The target is CD209 antigen-like protein E from Cyprinoidei, or possibly one domain of it.

Target sequence: MKNWSDSRQFCRDHGADLVIIKSKEKQSRVYSFIKENMGVSVWIGLSDIEIEGNMKWVDNSPLKEGFWLKGEPNDNGGNEDCVLMNTNPDLNNWNDISCSEKGRILCE

Starting minibinder: MTEAQKKFFAEIDRLYAKAKRAFAKSGDDIEPKLNVAFPYQLQIDALEDIGKEHPELAGLARQYKEKTKKMKAEVLASIAEVRKARSQ

A model of the two together, with the target as the first chain:
């Protein structure tokens, strides 16, 4: 398990990047893979590292619609936030947490 | 085929080469293997979609899909072997 930045670097070292999810169809496919093959939460390629409070995908596109857990995002602490997708069967299962936390890696 | 369709299949061929290198480097590490299998799954899904949307490509899409499924199965079998060894 790695923090968000190290997880991103792992993907980039393999010619990939962290997973991007911009549609409900993609969210469902990613969830199904995680549930079937991993059973754990994963980092996705979404953070506010460049501009605090402004979530942006690793392809530099802005976040439009997210698949957040009820009550998320809720951290206004002003620190870097990165997005973890958990295994909750409700397809609204993203959580914003500190980028220094450790998570599993999913590259595409 | 259109230029976009040619590009789609060329990217799949590029993925095969990239995935083979990553799988060869993975050793006994499950996480790198999962990260080879996941792009294969996305590719299988995309091939299914293009076959539905463009019936004239259904045969070609099916050939690519079967090859990708075989490659993914090889990676998943390797994951299963590592998990089995760790549980013994």
């Amino acid at each position: 398990m790695k923090n968000w930045s190290d997880s991103r670097q792992f993907c980039r070292d393999h010619g990939a990047d962290l997973v991007i999810i911009k549609s409900k169809e993609k969210q469902s496919r990613v969830y199904s893979f995680i549930k079937e093959n991993m059973g754990v939460s994963v980092w996705i390629g979404l953070s506010d590292i460049e501009i605090e409070g402004n979530m942006k995908w690793v392809d530099n596109s802005p976040l439009k619609e997210g698949f957040w857990l009820k009550g998320e995002p809720n951290d206004n602490g002003g620190n870097e936030d990165c997005v973890l997708m958990n295994t909750n069967p409700d397809l609204n299962n993203w959580n914003d947490i500190s980028c220094s936390e450790k998570g599993r890696i999913l590259c595409e | 085929m259109t230029e976009a369709q040619k590009k789609f299949f060329a990217e799949i061929d590029r993925l095969y080469a990239k995935a083979k290198r990553a799988f060869a480097k993975s050793g006994d590490d499950i996480e790198p293997k999962l990260n080879v299998a996941f792009p294969y799954q996305l590719q299988i899904d995309a091939l299914e979609d293009i076959g539905k949307e463009h019936p004239e490509l259904a045969g070609l899409a099916r050939q690519y899909k079967e090859k990708t499924k075989k490659m993914k199965a090889e990676v998943l079998a390797s994951i299963a072997e590592v998990r089995k060894a760790r549980s013994q």

All structures and binding effects described here are computer predictions, not measurements.

What happens when the binder takes K18F and R83K together? The pair is expected to hurt. In the starting design, our template for now, Lys18 in helix 1 hydrogen-bonds to the backbone of target Gly15, and Arg83 in helix 3 to that of target Asn37. Phenylalanine has no side-chain donor and lysine has less reach than arginine, so either substitution could be responsible. The variant has no reliable pose to tell us which.

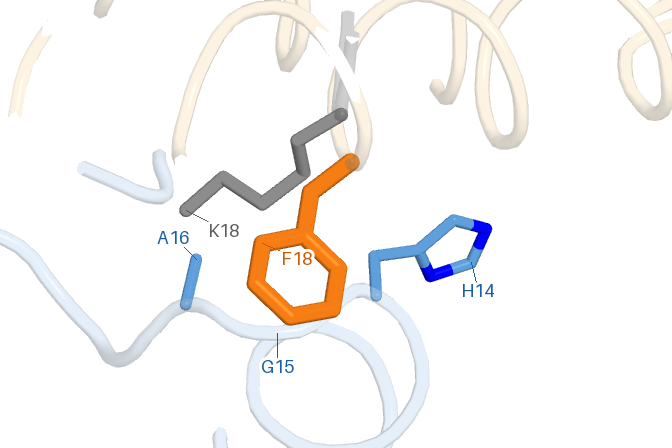
K18F beside target His14, Gly15 and Ala16, with the old side chain in gray, the new one in orange and target residues in blue. In every panel, a dashed line is a polar contact in that particular model; only those that persist from model to model count as bonds in the text.

How does L42I fare in helix 2? It is expected to hurt. Leu42 rests against target Lys26 and Glu108, while the variant cannot be placed with confidence. Isoleucine is just as greasy but branches closer to the backbone, so shape may matter here.

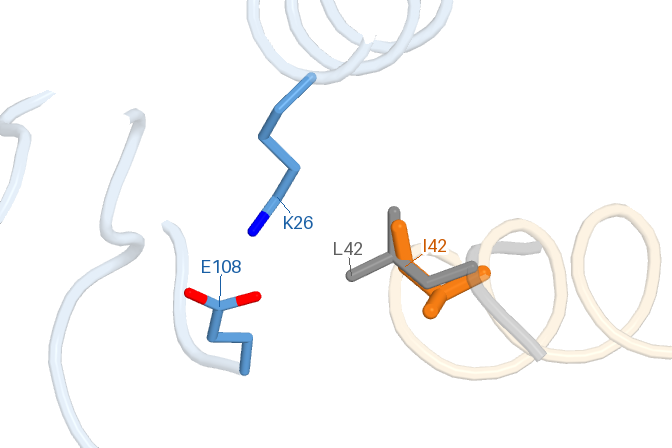
L42I with target Lys26 and Glu108.

What about K18P with E31K? This variant is expected to hurt badly, and its binding position is uncertain. Proline cannot replace Lys18's bond to target Gly15 and tends to disrupt helices. Glu31, in helix 2, touches target Ile105 and hydrogen-bonds to its backbone, and lysine reverses its charge. Both are plausible causes.

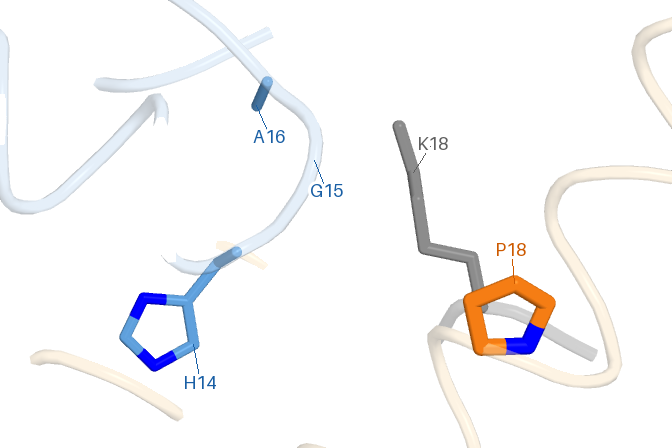
K18P laid onto the earlier design's pose, near target His14, Gly15 and Ala16.

Where do A22L and K69L take the design? Together they are expected to help, and the variant becomes the template. Ala22 in helix 1 has no steady target contact, but the longer leucine reaches target His14. Position 69 in helix 3 makes no lasting contact with either side chain. The added nonpolar contact is a tempting explanation, though this pair cannot isolate it.

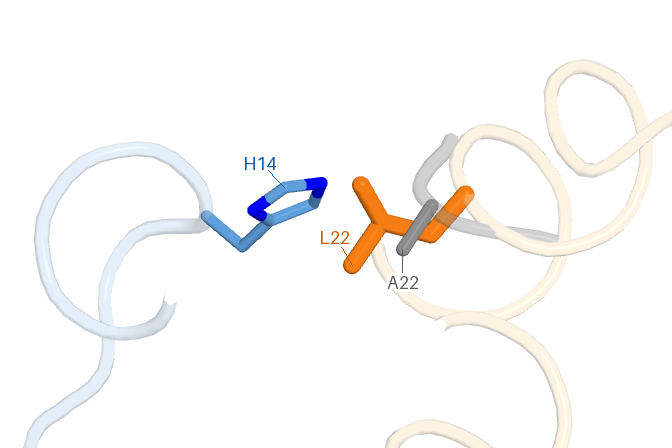
A22L with target His14.

What does I50L do in helix 2? It is expected to help and is carried forward. Neither side chain has a steady contact with the target, so the interface does not explain the gain. Leucine generally suits helices better than isoleucine, which may steady the binder's fold.

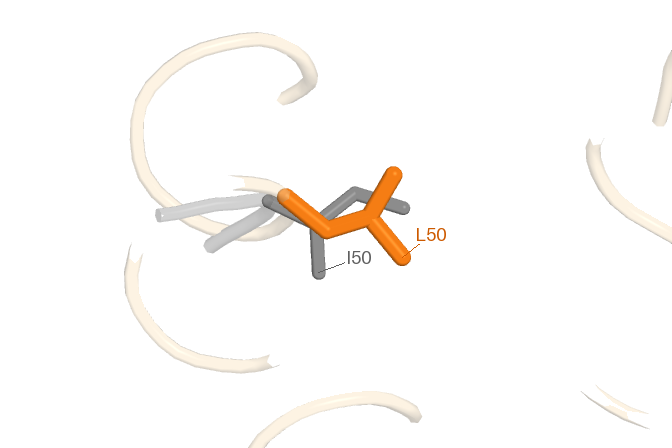
I50L, with no target residue close enough to draw.

How do N35Q and L76R work together? They are expected to hurt a great deal. Asn35 in helix 2 hydrogen-bonds to the backbone of target Ile105 and Cys107, whereas Leu76 in helix 3 only grazes target Asn37. Glutamine's extra carbon could put the amide out of register, and arginine brings charge to a nonpolar position. With no dependable pose, both remain guesses.

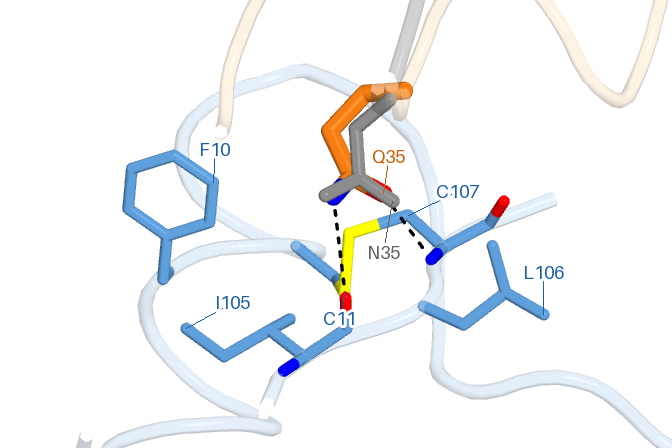
N35Q with target Phe10, Cys11, Ile105, Leu106 and Cys107.

And N35A on its own? This substitution is expected to hurt. Alanine still touches target Cys107 but loses both backbone hydrogen bonds. Nearby, binder Phe38 slips off Cys107 and binder Pro32 meets target Phe10. Asparagine's short amide seems well matched to the backbone of this target loop.

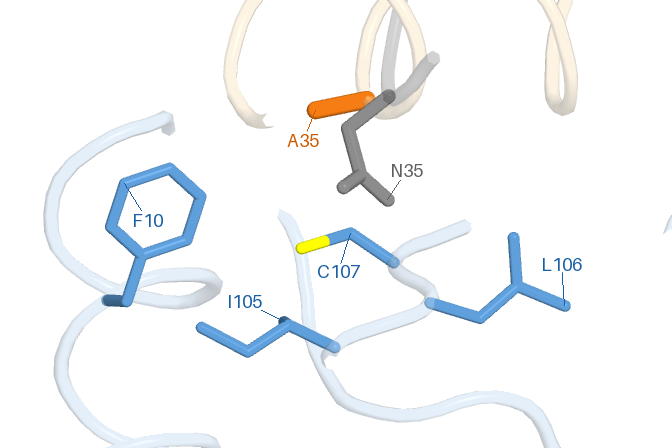
N35A with target Phe10, Ile105, Leu106 and Cys107.

What is the effect of R83H? It is expected to hurt severely. The shorter histidine loses Arg83's bond to the backbone of target Asn37 and finds no steady replacement. Binder Phe38 also shifts from target Cys107 to Glu108, so the effect may extend beyond one hydrogen bond.

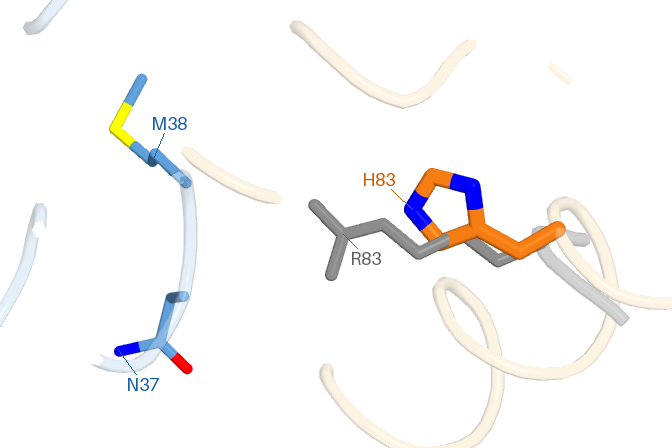
R83H with target Asn37 and Met38.

What comes of A37G in helix 2? Glycine here is expected to hurt badly and leaves the pose unresolved. Ala37 sets its methyl group against target Phe33. Glycine removes that group and makes helices more flexible, and either effect could loosen the binder's main contact surface.

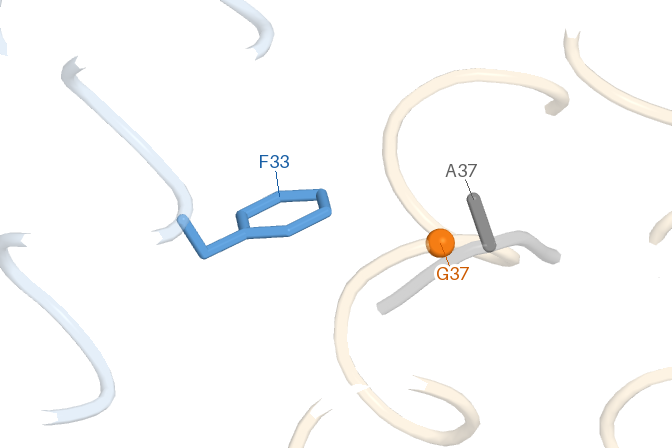
A37G with target Phe33.

How does F38W change things? It is expected to hurt. Phe38, in helix 2, nestles among target Val19, Val30, Phe33, Leu106 and Cys107. Tryptophan keeps these neighbors except Cys107, extends to target Lys26, Arg29 and Glu108, and hydrogen-bonds to Glu108. The extra contacts bring no benefit, perhaps because phenylalanine fits this nonpolar patch more closely.

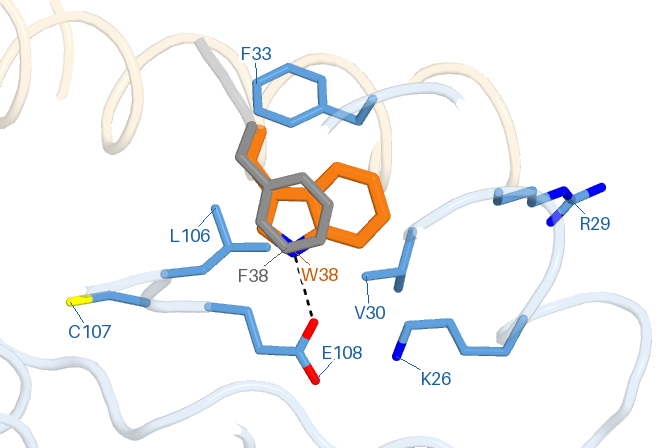
F38W with target Lys26, Arg29, Val30, Phe33, Leu106, Cys107 and Glu108.

What if K18F is paired with R83E? The combination is expected to hurt heavily. Phe18 lies against target His14 in place of lysine's bond to Gly15, and Glu83 has no steady contact where arginine held the backbone of target Asn37. Neither new side chain can normally donate a hydrogen bond, which may account for the loss.

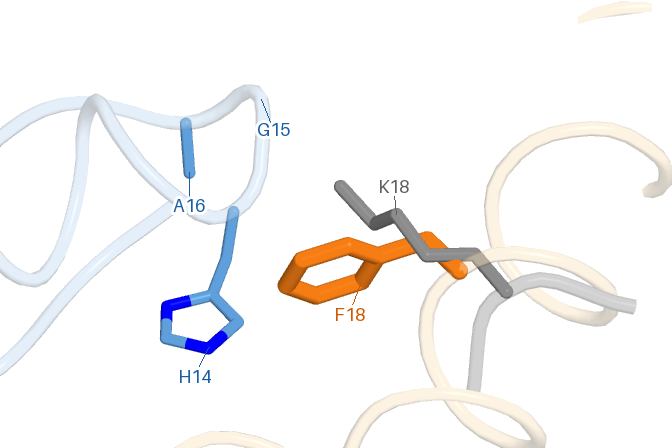
K18F with target His14, Gly15 and Ala16.

What does P32S bring to helix 2? It is expected to help and joins the template. Pro32 has no steady target contact, and serine only brushes target Phe10 and His14. Such light contact explains little, though removing proline's ring may let the backbone settle more comfortably.

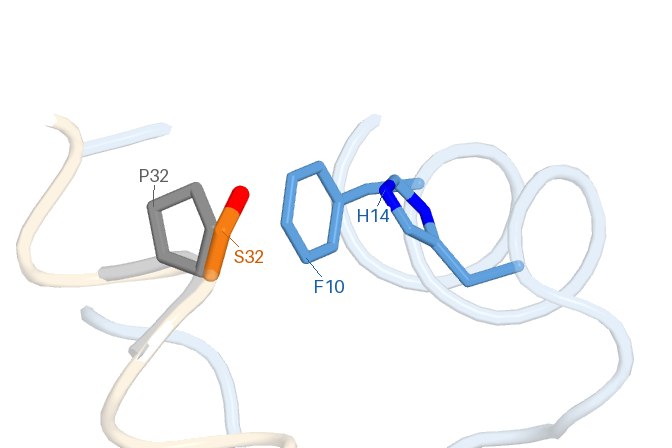
P32S with target Phe10 and His14.

How does P39A fare alongside L69K, which restores the original lysine? The pair is expected to help, and both are kept. Pro39 in helix 2 skims target Cys107, while Ala39 has no steady contact, and neither does position 69 before or after. Binder Leu34 even loses target Phe33, and Arg83 loses its bond to target Asn37, so that bond appears dispensable in this variant. The contacts do not explain the gain. A more regular helix or a more soluble surface might.

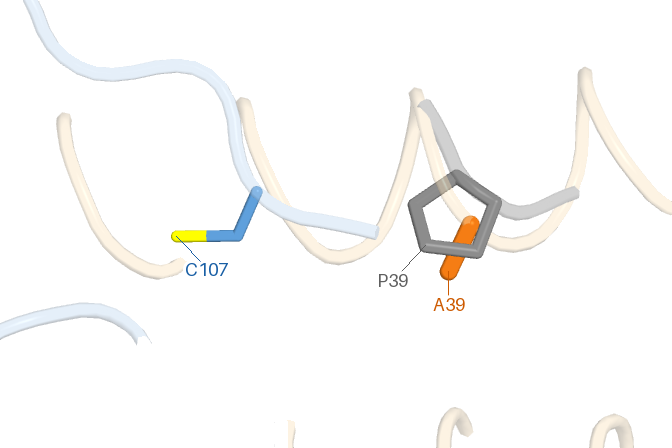
P39A with target Cys107.

What happens with E31L and F38H? They are expected to hurt greatly. In this template, Glu31 touches target Phe10 and Ile105, bonds to the Ile105 backbone and forms a salt bridge with target Arg104. Leucine keeps only the nonpolar contacts. His38 retains target Phe33 and Leu106 and bonds to the Cys107 backbone, but loses Val19 and Val30. Binder Asn35 also lets go of the Ile105 backbone. Lost polar anchoring and a less well filled patch may both contribute.

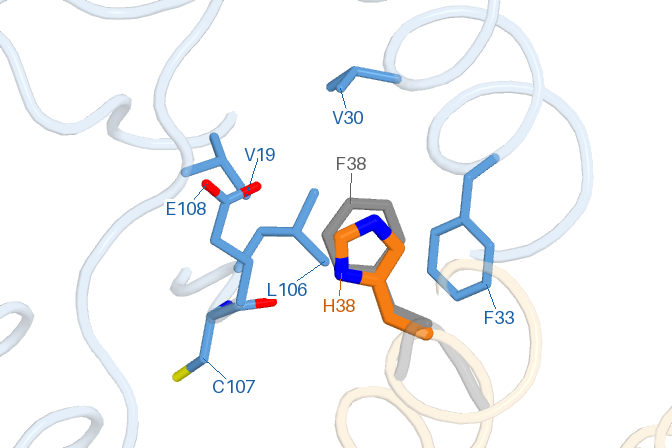
F38H with target Val19, Val30, Phe33, Leu106, Cys107 and Glu108.

Where does E31D land? It is expected to make little difference, so the template keeps Glu31. The shorter aspartate gives up target Ile105, hydrogen bond included, but holds on to Phe10 and the Arg104 salt bridge. This suggests that charge matters more than length here.

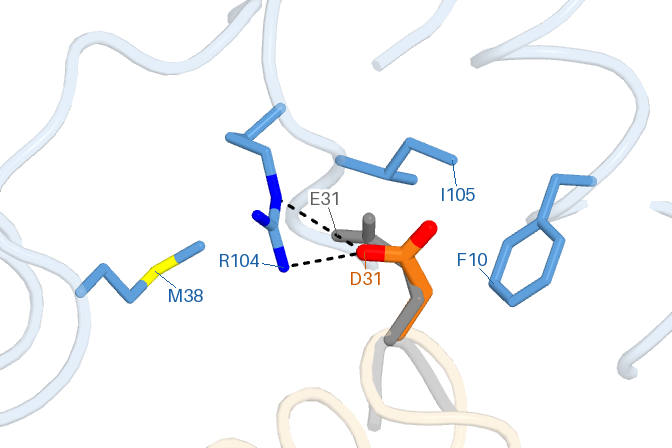
E31D with target Phe10, Met38, Arg104 and Ile105.

What about L34N and L42E, both in helix 2? This variant is expected to hurt badly. Leu34 lies across target Asn37 and Met38, but asparagine keeps only Met38. Glu42 puts a negative charge beside target Glu108, where leucine sat against the side chain. Helix 1 contacts change too: Lys18 trades its bond to target Gly15 for contact with Glu108, and Lys25 meets target His14. Repulsion and reduced nonpolar contact are both likely causes.

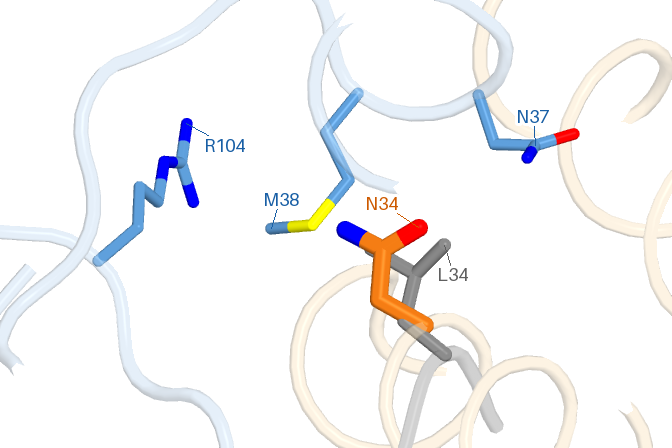
L34N with target Asn37, Met38 and Arg104.

How do E31A and Q41R turn out? They are expected to hurt severely, and no trustworthy pose emerges. Alanine cannot make Glu31's salt bridge to target Arg104 or its bond to Ile105. Arginine adds bulk and charge where Gln41, in helix 2, leans on target Phe33. Their separate effects are unknown.

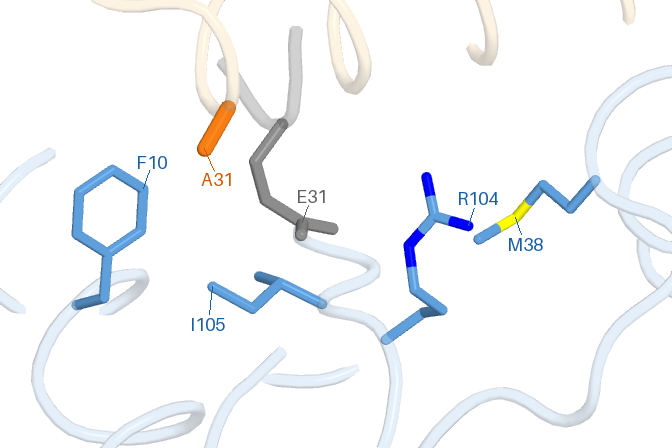
E31A with target Phe10, Met38, Arg104 and Ile105.

The best design overall carries A22L, P32S, P39A and I50L, with position 69 back at lysine. It is predicted to bind far better than the start, with a confidently modelled interface.

Final sequence: MTEAQKKFFAEIDRLYAKAKRLFAKSGDDIESKLNVAFAYQLQIDALEDLGKEHPELAGLARQYKEKTKKMKAEVLASIAEVRKARSQ

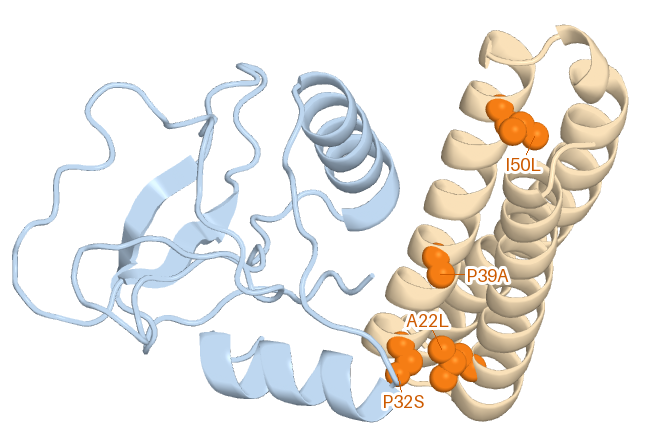
The final complex, with the target in pale blue, the binder in pale orange and side chains that differ from the start as orange spheres.

The predictions favor a binder whose helix 2 carries most of the interface. At its center, Phe38 covers target Val19, Val30, Phe33, Leu106 and Cys107, and is preferred to the larger tryptophan. Around it, they favor leucine at 34 against target Asn37 and Met38, alanine at 37 against Phe33, and leucine at 42 beside Glu108. Gln41 also rests on Phe33, though it is never tested alone.

The favored polar anchors are asparagine at 35, for the backbone of target Ile105 and Cys107, and either acidic residue at 31, facing Arg104. Binder Asp45 and Asp49 form salt bridges with target Arg29, but their importance is untested, and Asp49 also sits near the like-charged target Glu25. Beyond helix 2, Lys18 holds the backbone of target Gly15. Arginine remains the safest choice at 83 despite losing its hydrogen bond in the final model.

The predictions argue against Ala35, Gly37, Trp38, Ile42 and His83. With less certainty, since the evidence comes from paired substitutions, they also discourage replacing Lys18, removing the acid at 31, or placing polar side chains at 34, 38 and 42. The predicted gains come from positions at the edge of the interface or away from it, in variants that replace helix 2 prolines or add leucine while leaving the central side chains alone.